# Reading an antibody interface on a RelE/ParE toxin

The surface this antibody Fv covers combines a helical face, a stretch of loop and an adjoining strand, with basic side chains scattered among hydrophobic ones. It belongs to a type II toxin-antitoxin system RelE/ParE family toxin from Bacteroidota. All structures and effects on binding are computational predictions, not measurements.

Target sequence: MATIHWTDTAEDSYLSLLQAAYDQSVDVALALDSQLELLLERLRRFKKHCPPLEKISGLRRCILTPHVGLVYDVSGDEITIISVFDTRSDHPFY

Starting Fv: VH: QVQLQESGAEVMKPGASVKISCKATGYNFTESNMEWVKQRPGHGLEWIGEIDPDDGKAYYNEKFKGKATFTADTSSNTAYMQLSSLTSEDSAVYYCARDNQYLEYWGQGTTLTVSS VL: DIELTQSPATLSVTPGDSVSLSCRASQSVFFQLHWYQQKSHESPRLLIKYASELESGIPSRFSGSGSGTDFTLSINSVETEDFGMYFCQQFLTQPPTFGGGTKLEIK

Predicted starting complex, target first:
């Protein structure tokens, strides 16, 4: 199974999104975190589950929720979470 | 222009084995997992499992362990599913589909008839 | 395994009617529910992804709603080309599972 690492940027961006979700309600935050945990579990088995980005070679983009995307890199059996981002924001992950 | 072309219809006797192919064109074959799905007439769709064509690792629905075996040939961009010890319950249409968090591209289906 | 229950099993309508198809999950799948159309003798076609996002090239008369355990596919003003089978699918957990389908047929 693949090993998952996080960049500092990805951790910080996820915590900010999680805090914003908590500000709406505990249930929204728990739903975000549960979907992340299930997605990461799938990526450990199926590291190529999410499609490659068109514009940034070597990166893959998952839809985590309708408004939250996740970008990761695969190198052998190592997965690095590069970013967790608001899909409505001005982001480079196309 | 992603296309998944499956092998043609098969008529088999009980106890035989069959190998269904799925040739991929229009994308890099090893960049995505290949899924296999069963559909019996008047029934819904059942996920059989999936294979990473790059490393050959496959995962199967528990219902199909021992029934289905997946392989992939990167030189021909073709995924294969073998079904063993055929029974009438294996009569169905079998689809391949590309994993993209959802199943946007499907093969045309391979009809398997297992007759006594 | 997450069970998806679709209702009704068959829906008979006249072209121009508006309809809603139901999909209920045995446990929450959040927004991770997709809808497929399958016409006679064809492979499934993706219509709606993530409960409500219309797939490119799909007519705007199709829409999806819901989250958690209860989901709806709606067709506003059914056209003759819309008759066929409709399936919901979750891809949140292993194994991914499909509903039993709703047959949309001409009255």
């Amino acid at each position: 199974m693949a090993t998952i690492h996080w960049t500092d940027t990805a951790e910080d961006s996820y915590l900010s999104l999680l805090q914003a979700a908590y500000d709406q309600s505990v249930d929204v935050a728990l739903a975000l975190d549960s979907q992340l945990e299930l997605l990461l579990e799938r990526l450990r088995r199926f590291k190529k589950h999410c499609p490659p980005l068109e514009k940034i070679s070597g990166l893959r983009r998952c839809i985590l929720t309708p408004h939250v995307g996740l970008v990761y890199d695969v190198s052998g059996d190592e997965i690095t979470i590069i970013s967790v981002f608001d899909t409505r924001s001005d982001h480079p992950f196309y | 222009q992603v296309q998944l072309q499956e092998s043609g219809a098969e008529v088999m006797k009980p106890g035989a084995s069959v190998k269904i192919s799925c040739k991929a064109t229009g994308y890099n074959f090893t960049e995505s997992n290949m899924e296999w799905v069963k559909q019996r007439p008047g029934h819904g769709l059942e996920w059989i499992g999936e294979i990473d064509p790059d490393d050959g690792k496959a995962y199967y629905n528990e219902k199909f362990k021992g029934k289905a075996t997946f392989t992939a040939d990167t030189s021909s961009n073709t995924a294969y599913m073998q079904l063993s010890s055929l029974t009438s319950e294996d009569s169905a249409v079998y689809y391949c589909a590309r994993d993209n968090q959802y199943l946007e591209y499907w093969g045309q289906g391979t009809t398997l008839t297992v007759s006594s | 395994d997450i069970e998806l229950t679709q209702s009704p099993a068959t829906l008979s309508v006249t072209p121009g009617d508006s309809v809603s198809l139901s999909c209920r999950a045995s446990q929450s799948v959040f927004f991770q529910l997709h809808w497929y159309q399958q016409k006679s003798h064809e492979s499934p076609r993706l219509l709606i992804k993530y409960a409500s996002e219309l797939e490119s090239g799909i007519p705007s008369r199709f829409s999806g709603s819901g989250s958690g355990t209860d989901f709806t596919l709606s067709i506003n003003s059914v056209e003759t080309e819309d008759f066929g089978m409709y399936f919901c699918q979750q891809f949140l957990t292993q194994p991914p599972t499909f509903g039993g389908g709703t047959k949309l047929e001409i009255k």

Numbering is sequential along each chain. H: and L: mark the binder's heavy and light chains; unprefixed residues are the target's. Each design is built on and compared with the parent, the best design so far.

## 1. H:D99Y/L:F91W

H:Asp99 in CDR-H3 hydrogen-bonds to His49, and L:Phe91 in CDR-L3 rests against Arg42 and His49. Does this design at least match the parent's binding?

Prediction: No, it falls far short. H:Tyr99 keeps the hydrogen bond, but L:Trp91 leaves His49, and H:Gln101 loses its backbone bond to that residue. Larger rings may crowd the histidine.

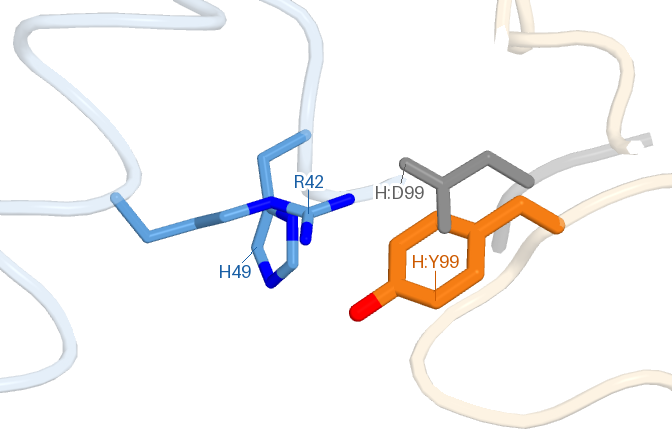
H:D99Y beside Arg42 and His49, with the old side chain gray, the new one orange and target residues blue. The close-ups each come from a single predicted structure, whose polar contacts are dashed; the discussion ignores those that don't recur across predictions.

## 2. H:D99A/L:L92Y

H:Asp99 bonds to His49, while L:Leu92 lies against Leu38 on the helix. Is this pair affinity-enhancing, affinity-reducing or neutral?

Prediction: Strongly affinity-reducing. L:Tyr92 keeps Leu38 and adds a backbone bond to Arg42, but H:Ala99 has no lasting contact. Losing the polar partner for His49 is one plausible cost.

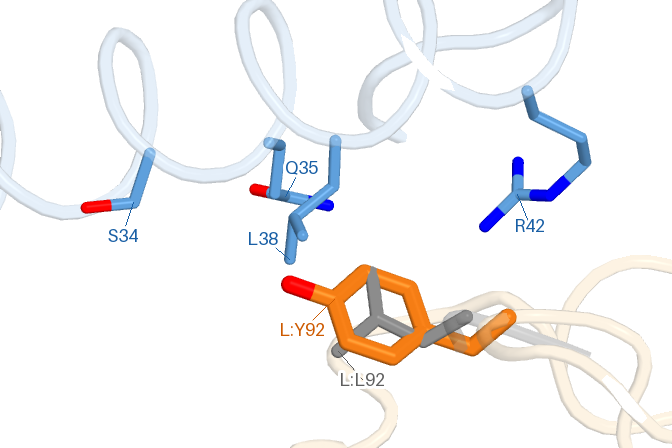
L:L92Y with Ser34, Gln35, Leu38 and Arg42.

## 3. H:D99Y/L:L92F

Aromatic rings replace the same partners of His49 and Leu38. Can I order this design without worrying about losing binding?

Prediction: No, binding likely drops sharply. The complex cannot be modelled with confidence, so contacts offer no explanation.

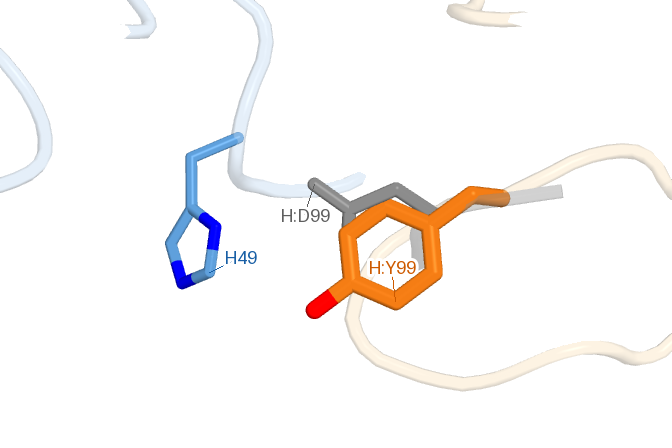
H:D99Y beside His49.

## 4. H:D52N/H:Q101F/L:F31L/L:L92F

H:Asp52 forms a salt bridge with Lys48, and H:Gln101 bonds to the backbones of His49 and Ile63. L:Phe31 touches Pro66, and L:Leu92 touches Leu38. Do these substitutions hurt binding?

Prediction: Yes, badly. No reliable pose emerges. Phenylalanine cannot make glutamine's side-chain hydrogen bond, but any of the substitutions could be responsible.

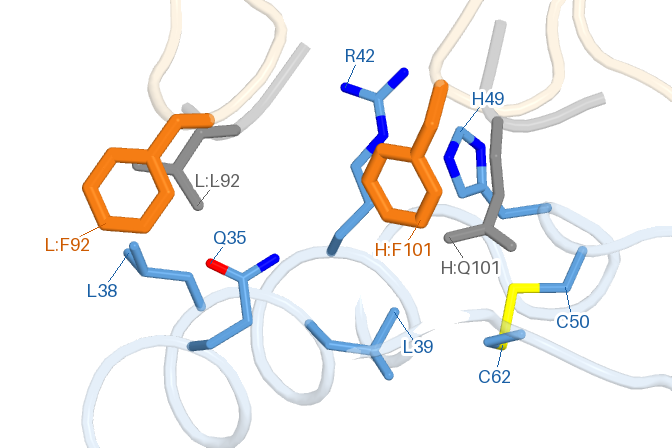
H:Q101F/L:L92F with target residues including Leu38, Arg42, His49 and Cys62.

## 5. H:S32Y/H:K57Y

H:Ser32 in CDR-H1 only grazes Lys48, as H:Lys57 in CDR-H2 does Asp77. True or false: this pair would favor binding.

Prediction: True, and it becomes the parent. H:Tyr32 settles against Pro51 and Pro52, and H:Tyr57 against Arg45 and Phe46. H:Glu31 gains a salt bridge with Arg60, while H:Asp52 loses its own with Lys48. The rings probably help by covering surface that was little used.

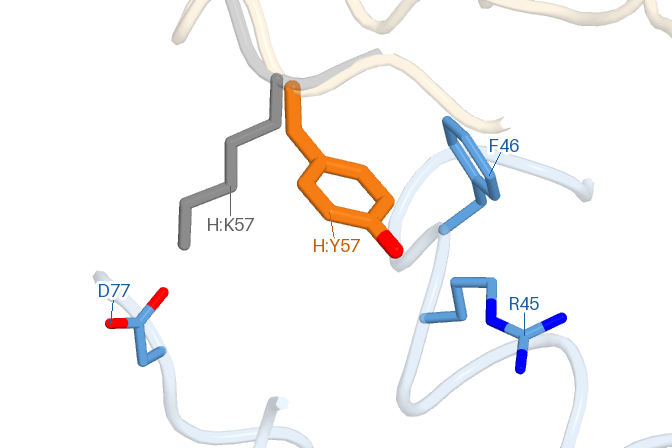
H:K57Y with Arg45, Phe46 and Asp77.

## 6. H:N33Y/H:Y59R

H:Asn33 touches Phe46; H:Tyr59 lies against Phe46 and Arg45, hydrogen-bonding to the latter. Does this design bind at least as well as the parent?

Prediction: No, it falls well short. H:Tyr33 reaches the backbones of Lys47 and Lys48, and H:Arg59 bonds to that of Arg45, but H:Tyr57 loses its hold on Arg45 and Phe46. Disrupted aromatic packing may outweigh the new bonds.

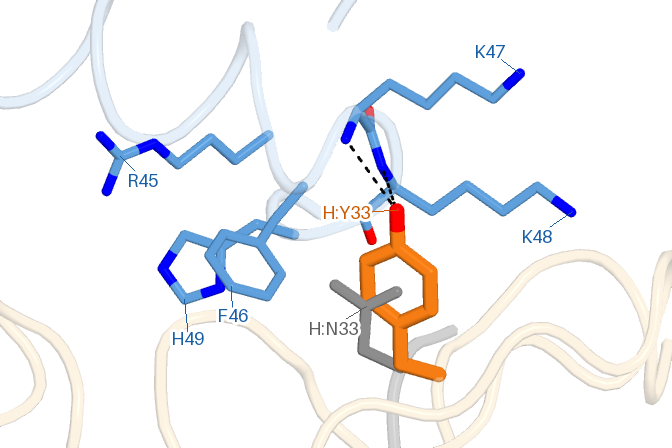
H:N33Y with the stretch from Arg45 to His49.

## 7. H:Y57W/L:Y50H

H:Tyr57 covers Arg45 and Phe46, and L:Tyr50 in CDR-L2 contacts Ile63. Does this pair enhance affinity, reduce it or leave it alone?

Prediction: It is about neutral, and the parent stays. H:Trp57 keeps Phe46 and bonds to the Arg45 backbone, while L:His50 still meets Ile63. Both sites seem to accept another ring.

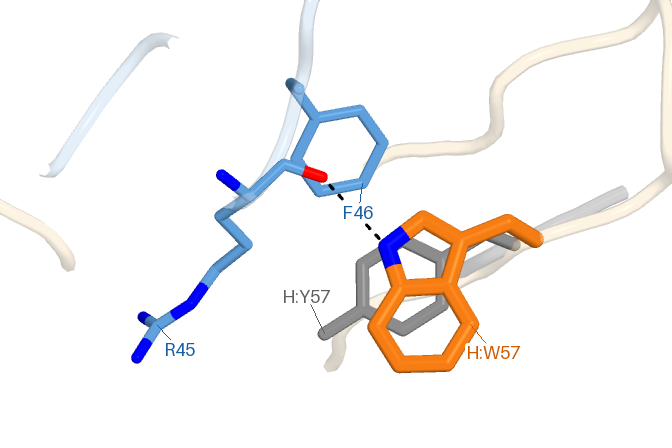
H:Y57W with Arg45 and Phe46.

## 8. H:E50R/H:Y57S

H:Glu50 pairs with Arg42 and touches Phe46, which H:Tyr57 also covers. Can I order this without risking binding?

Prediction: No, binding likely drops. H:Arg50 keeps Phe46 but forfeits the salt bridge, H:Ser57 makes no stable contact, and H:Asp99 loses its His49 bond. Charge reversal and the missing ring could both contribute.

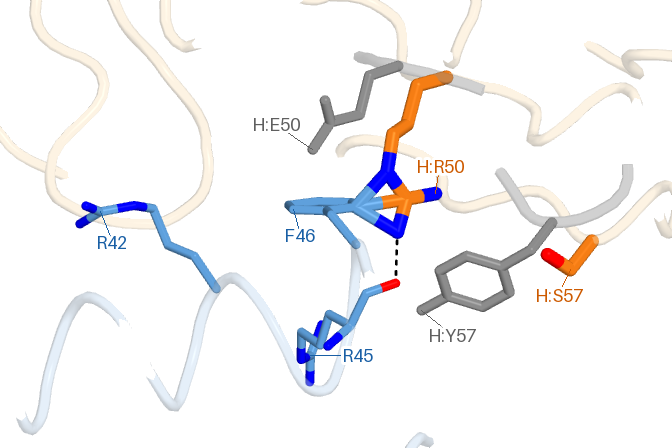
H:E50R/H:Y57S with Arg42, Arg45 and Phe46.

## 9. H:D55K/L:Y50F

H:Asp55 brushes Lys47, and L:Tyr50 rests on Ile63. Before this goes on the order sheet, does it hurt binding?

Prediction: No, it is essentially neutral, leaving the parent in place. L:Phe50 keeps Ile63, suggesting the hydroxyl is dispensable. H:Lys55 puts positive charge near Lys47, perhaps offset by the restored H:Asp52 salt bridge with Lys48.

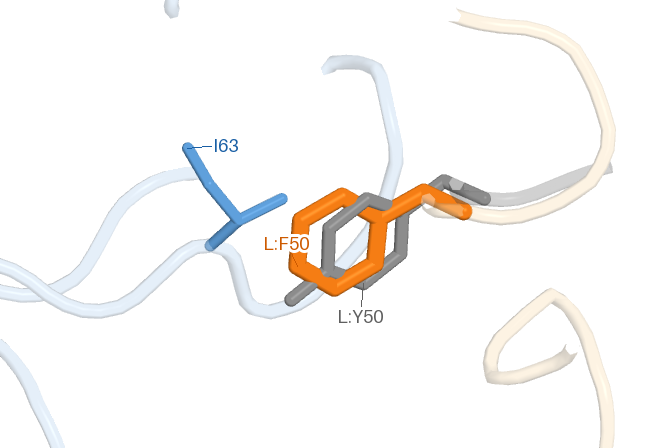
L:Y50F beside Ile63.

## 10. H:N100H/H:Y102W/L:Y50K/L:T93A

H:Asn100 skims His49 and Pro51, and H:Tyr102 has no persistent contact. L:Tyr50 meets Ile63, and L:Thr93 grazes Leu38. True or false: these substitutions would favor binding.

Prediction: False; they would strongly disfavor it. H:His100 packs against Pro51 and L:Lys50 against Ile63, but H:Trp102 adds little and L:Ala93 loses touch. H:Gln101 stops packing against Ile63, and L:Gln94 releases Arg42 and Arg45, so the cost may be indirect.

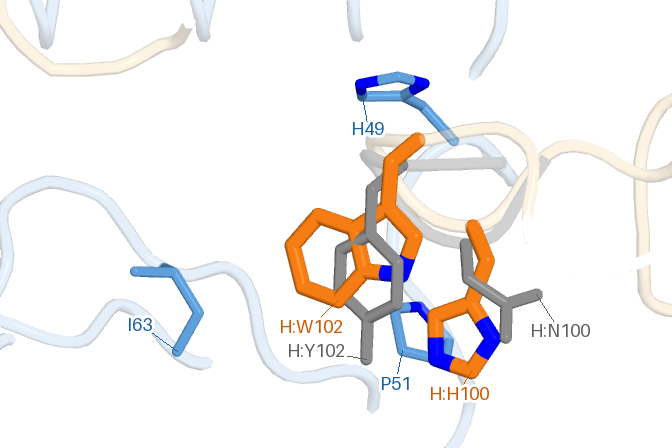
H:N100H/H:Y102W with His49, Pro51 and Ile63.

## 11. H:Y32L/H:Y59D/L:F31L/L:L92E

H:Tyr32 covers Pro51 and Pro52, and H:Tyr59 covers Arg45 and Phe46. L:Phe31 meets Pro66, and L:Leu92 meets Leu38. Does this design match the parent's binding?

Prediction: No, it falls far below, with no trustworthy pose. Removing rings and putting acids against hydrophobic surface may undermine several patches at once.

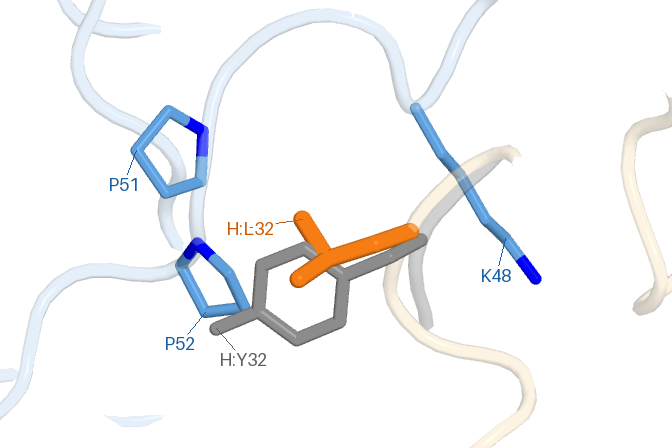
H:Y32L, laid onto the parent's pose, with Lys48, Pro51 and Pro52.

## 12. H:E31D/H:N100E/L:F91R/L:Q94L

H:Glu31 pairs with Arg60, and H:Asn100 skims His49 and Pro51. L:Phe91 contacts Arg42 and His49, while L:Gln94 touches Arg42 and bonds to Arg45. Is this set affinity-enhancing, affinity-reducing or neutral?

Prediction: Affinity-enhancing, making it the new parent. H:Asp31 keeps Arg60 and adds Pro52, H:Glu100 packs against Pro51, and L:Leu94 against Arg42. The backbones of L:Arg91 and L:Leu92 bond to Arg42, despite the like charge on L:Arg91. Closer fit around the prolines and Arg42 may explain the gain, though no substitution is isolated.

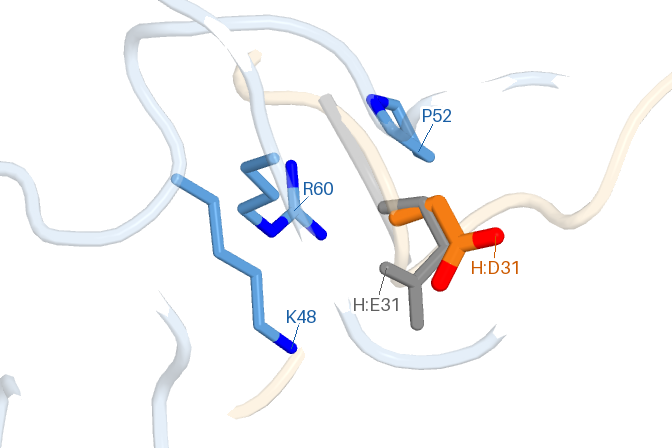
H:E31D with Lys48, Pro52 and Arg60.

## 13. H:Y57K/H:D99Y

H:Tyr57 bonds to Arg45 and covers Phe46; H:Asp99 bonds to His49. Can I order this and expect to keep binding?

Prediction: No, binding likely declines. H:Tyr99 bonds to Arg42 and His49, but H:Lys57 loses contact. As in design 1, H:Gln101 gives up its His49 backbone bond, and H:Asp31 also loses its salt bridge. These losses probably outweigh the added bond.

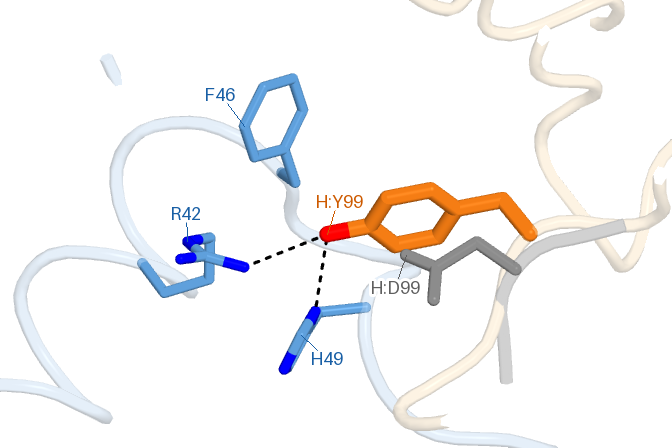
H:D99Y with Arg42, Phe46 and His49.

## 14. L:Y50W/L:L92I

L:Tyr50 touches Ile63; L:Leu92 touches Leu38 and bonds through its backbone to Arg42. Does this pair hurt binding?

Prediction: No, it is roughly neutral, and the parent is retained. L:Trp50 and L:Ile92 keep the hydrophobic contacts, though the Arg42 bond disappears. Similar chemistry appears sufficient here.

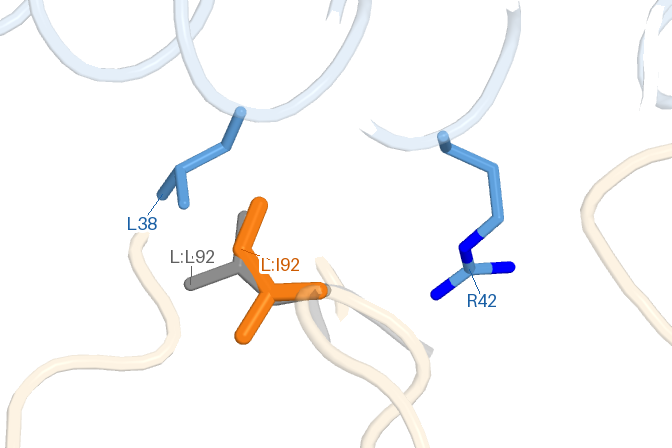
L:L92I with Leu38 and Arg42.

## 15. H:D99Y/H:Q101Y/L:F31W/L:L92W

H:Asp99 and H:Gln101 both bond to His49, with the glutamine also reaching Cys50, Cys62 and Ile63. L:Phe31 meets Pro66, and L:Leu92 meets Leu38 and Arg42. True or false: these substitutions would favor binding.

Prediction: False; they would greatly disfavor it. The tryptophans spread over more surface and H:Tyr99 holds His49, but H:Tyr101 leaves His49 while bonding to the Arg61 and Ile63 backbones. Arg45 contacts also dwindle. Bulk at the center may distort the fit.

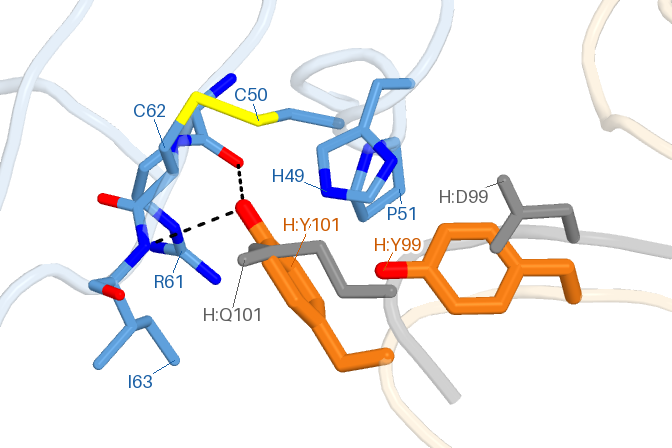
H:Q101Y/H:D99Y with His49 to Pro51 and Arg61 to Ile63.

## 16. H:D31F/L:F30I/L:T93E/L:L94D

H:Asp31 engages Pro52 and Arg60, and L:Phe30 covers Ala31, Ser34 and Gln35. L:Thr93 grazes Leu38 and Arg42, and L:Leu94 rests on Arg42. Does this design reach the parent's level of binding?

Prediction: No, it falls short. L:Asp94 forms salt bridges with Arg42 and Arg45, and L:Glu93 touches Leu38. However, H:Phe31 loses Pro52 and the Arg60 salt bridge, and L:Ile30 loses Ser34. The new ion pairs apparently cannot compensate.

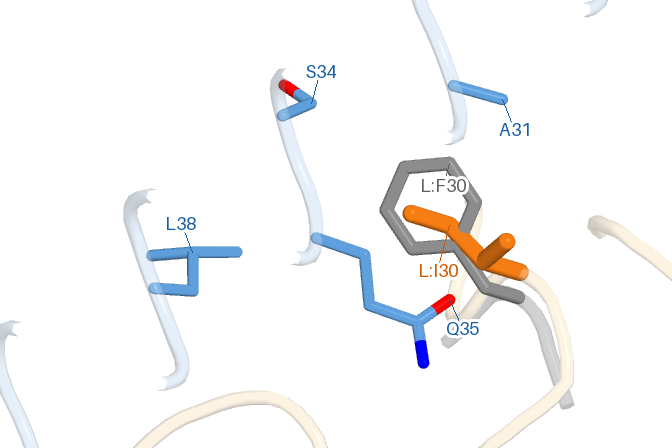
L:F30I with Ala31, Ser34, Gln35 and Leu38.

## 17. H:E100H/L:T93Q

H:Glu100 lies against Pro51, while L:Thr93 brushes Leu38 and Arg42. Is this pair affinity-enhancing, affinity-reducing or neutral?

Prediction: Affinity-reducing. H:His100 keeps Pro51 and L:Gln93 packs against Leu38, but H:Gln101 loses its backbone bond to His49. That loss, or the removal of an acid facing a basic surface, could be the cause.

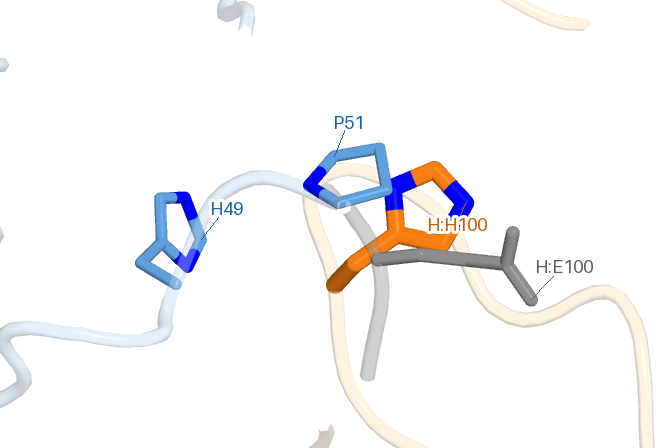
H:E100H with His49 and Pro51.

## 18. H:T30I/H:Y32F/H:N33R/H:D99N

The H:Thr30 backbone bonds to Lys48, H:Tyr32 covers Pro51 and Pro52, H:Asn33 touches Phe46, and H:Asp99 bonds to His49. Can I order this without worrying about binding?

Prediction: No, binding likely drops steeply. H:Ile30 and H:Phe32 preserve their contacts. H:Arg33 now bonds to His49 and the Lys48 backbone, while H:Asn99 scarcely reaches His49 and H:Gln101 loses its backbone bond there. The arginine may displace the histidine's usual partners.

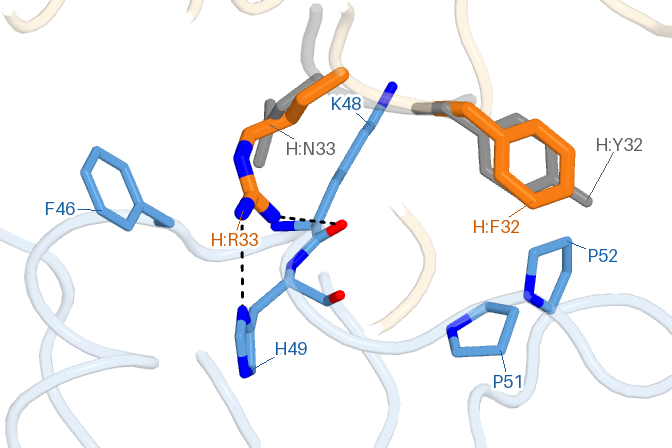
H:N33R/H:Y32F with Phe46, Lys48, His49, Pro51 and Pro52.

## What this target wants

Design 12 is the best overall, carrying H:E31D/H:S32Y/H:K57Y/H:N100E/L:F91R/L:Q94L. It is predicted to bind far better than the starting Fv, with a confidently modelled interface.

Final Fv: VH: QVQLQESGAEVMKPGASVKISCKATGYNFTDYNMEWVKQRPGHGLEWIGEIDPDDGYAYYNEKFKGKATFTADTSSNTAYMQLSSLTSEDSAVYYCARDEQYLEYWGQGTTLTVSS VL: DIELTQSPATLSVTPGDSVSLSCRASQSVFFQLHWYQQKSHESPRLLIKYASELESGIPSRFSGSGSGTDFTLSINSVETEDFGMYFCQQRLTLPPTFGGGTKLEIK

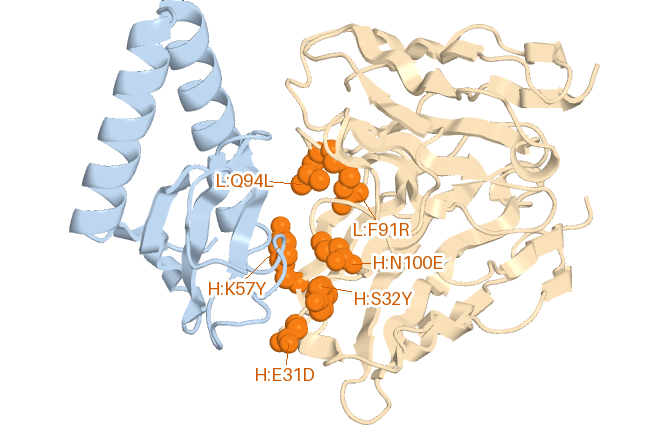
The final complex, with the target pale blue, the binder pale orange and side chains that differ from the start as orange spheres.

The predictions favor a compact, polar center, with H:Asp99 and H:Gln101 holding His49. Every design replacing either fares worse, although always alongside other substitutions.

Around that center, they favor aromatic rings: H:Tyr32 on Pro51 and Pro52, H:Tyr57 and H:Tyr59 on Arg45 and Phe46, L:Phe30 on the helix and L:Phe31 on Pro66. Position H:57 also accepts tryptophan, and L:50 accepts various rings against Ile63. Leu38 suits leucine or isoleucine at L:92.

Acids complement the basic rim, with H:Asp31 at Arg60 and H:Asp54 at Lys48, while H:Glu100 sits against Pro51. Charge matching is only a partial guide, since the best design has L:Arg91 and L:Leu94 beside Arg42.

The predictions argue against bulky residues at H:33, H:99 and H:101, aromatics at L:92, histidine at H:100, and stripping the rings from H:57 or H:59. Extra contacts tend not to pay when the bonds to His49 are disturbed.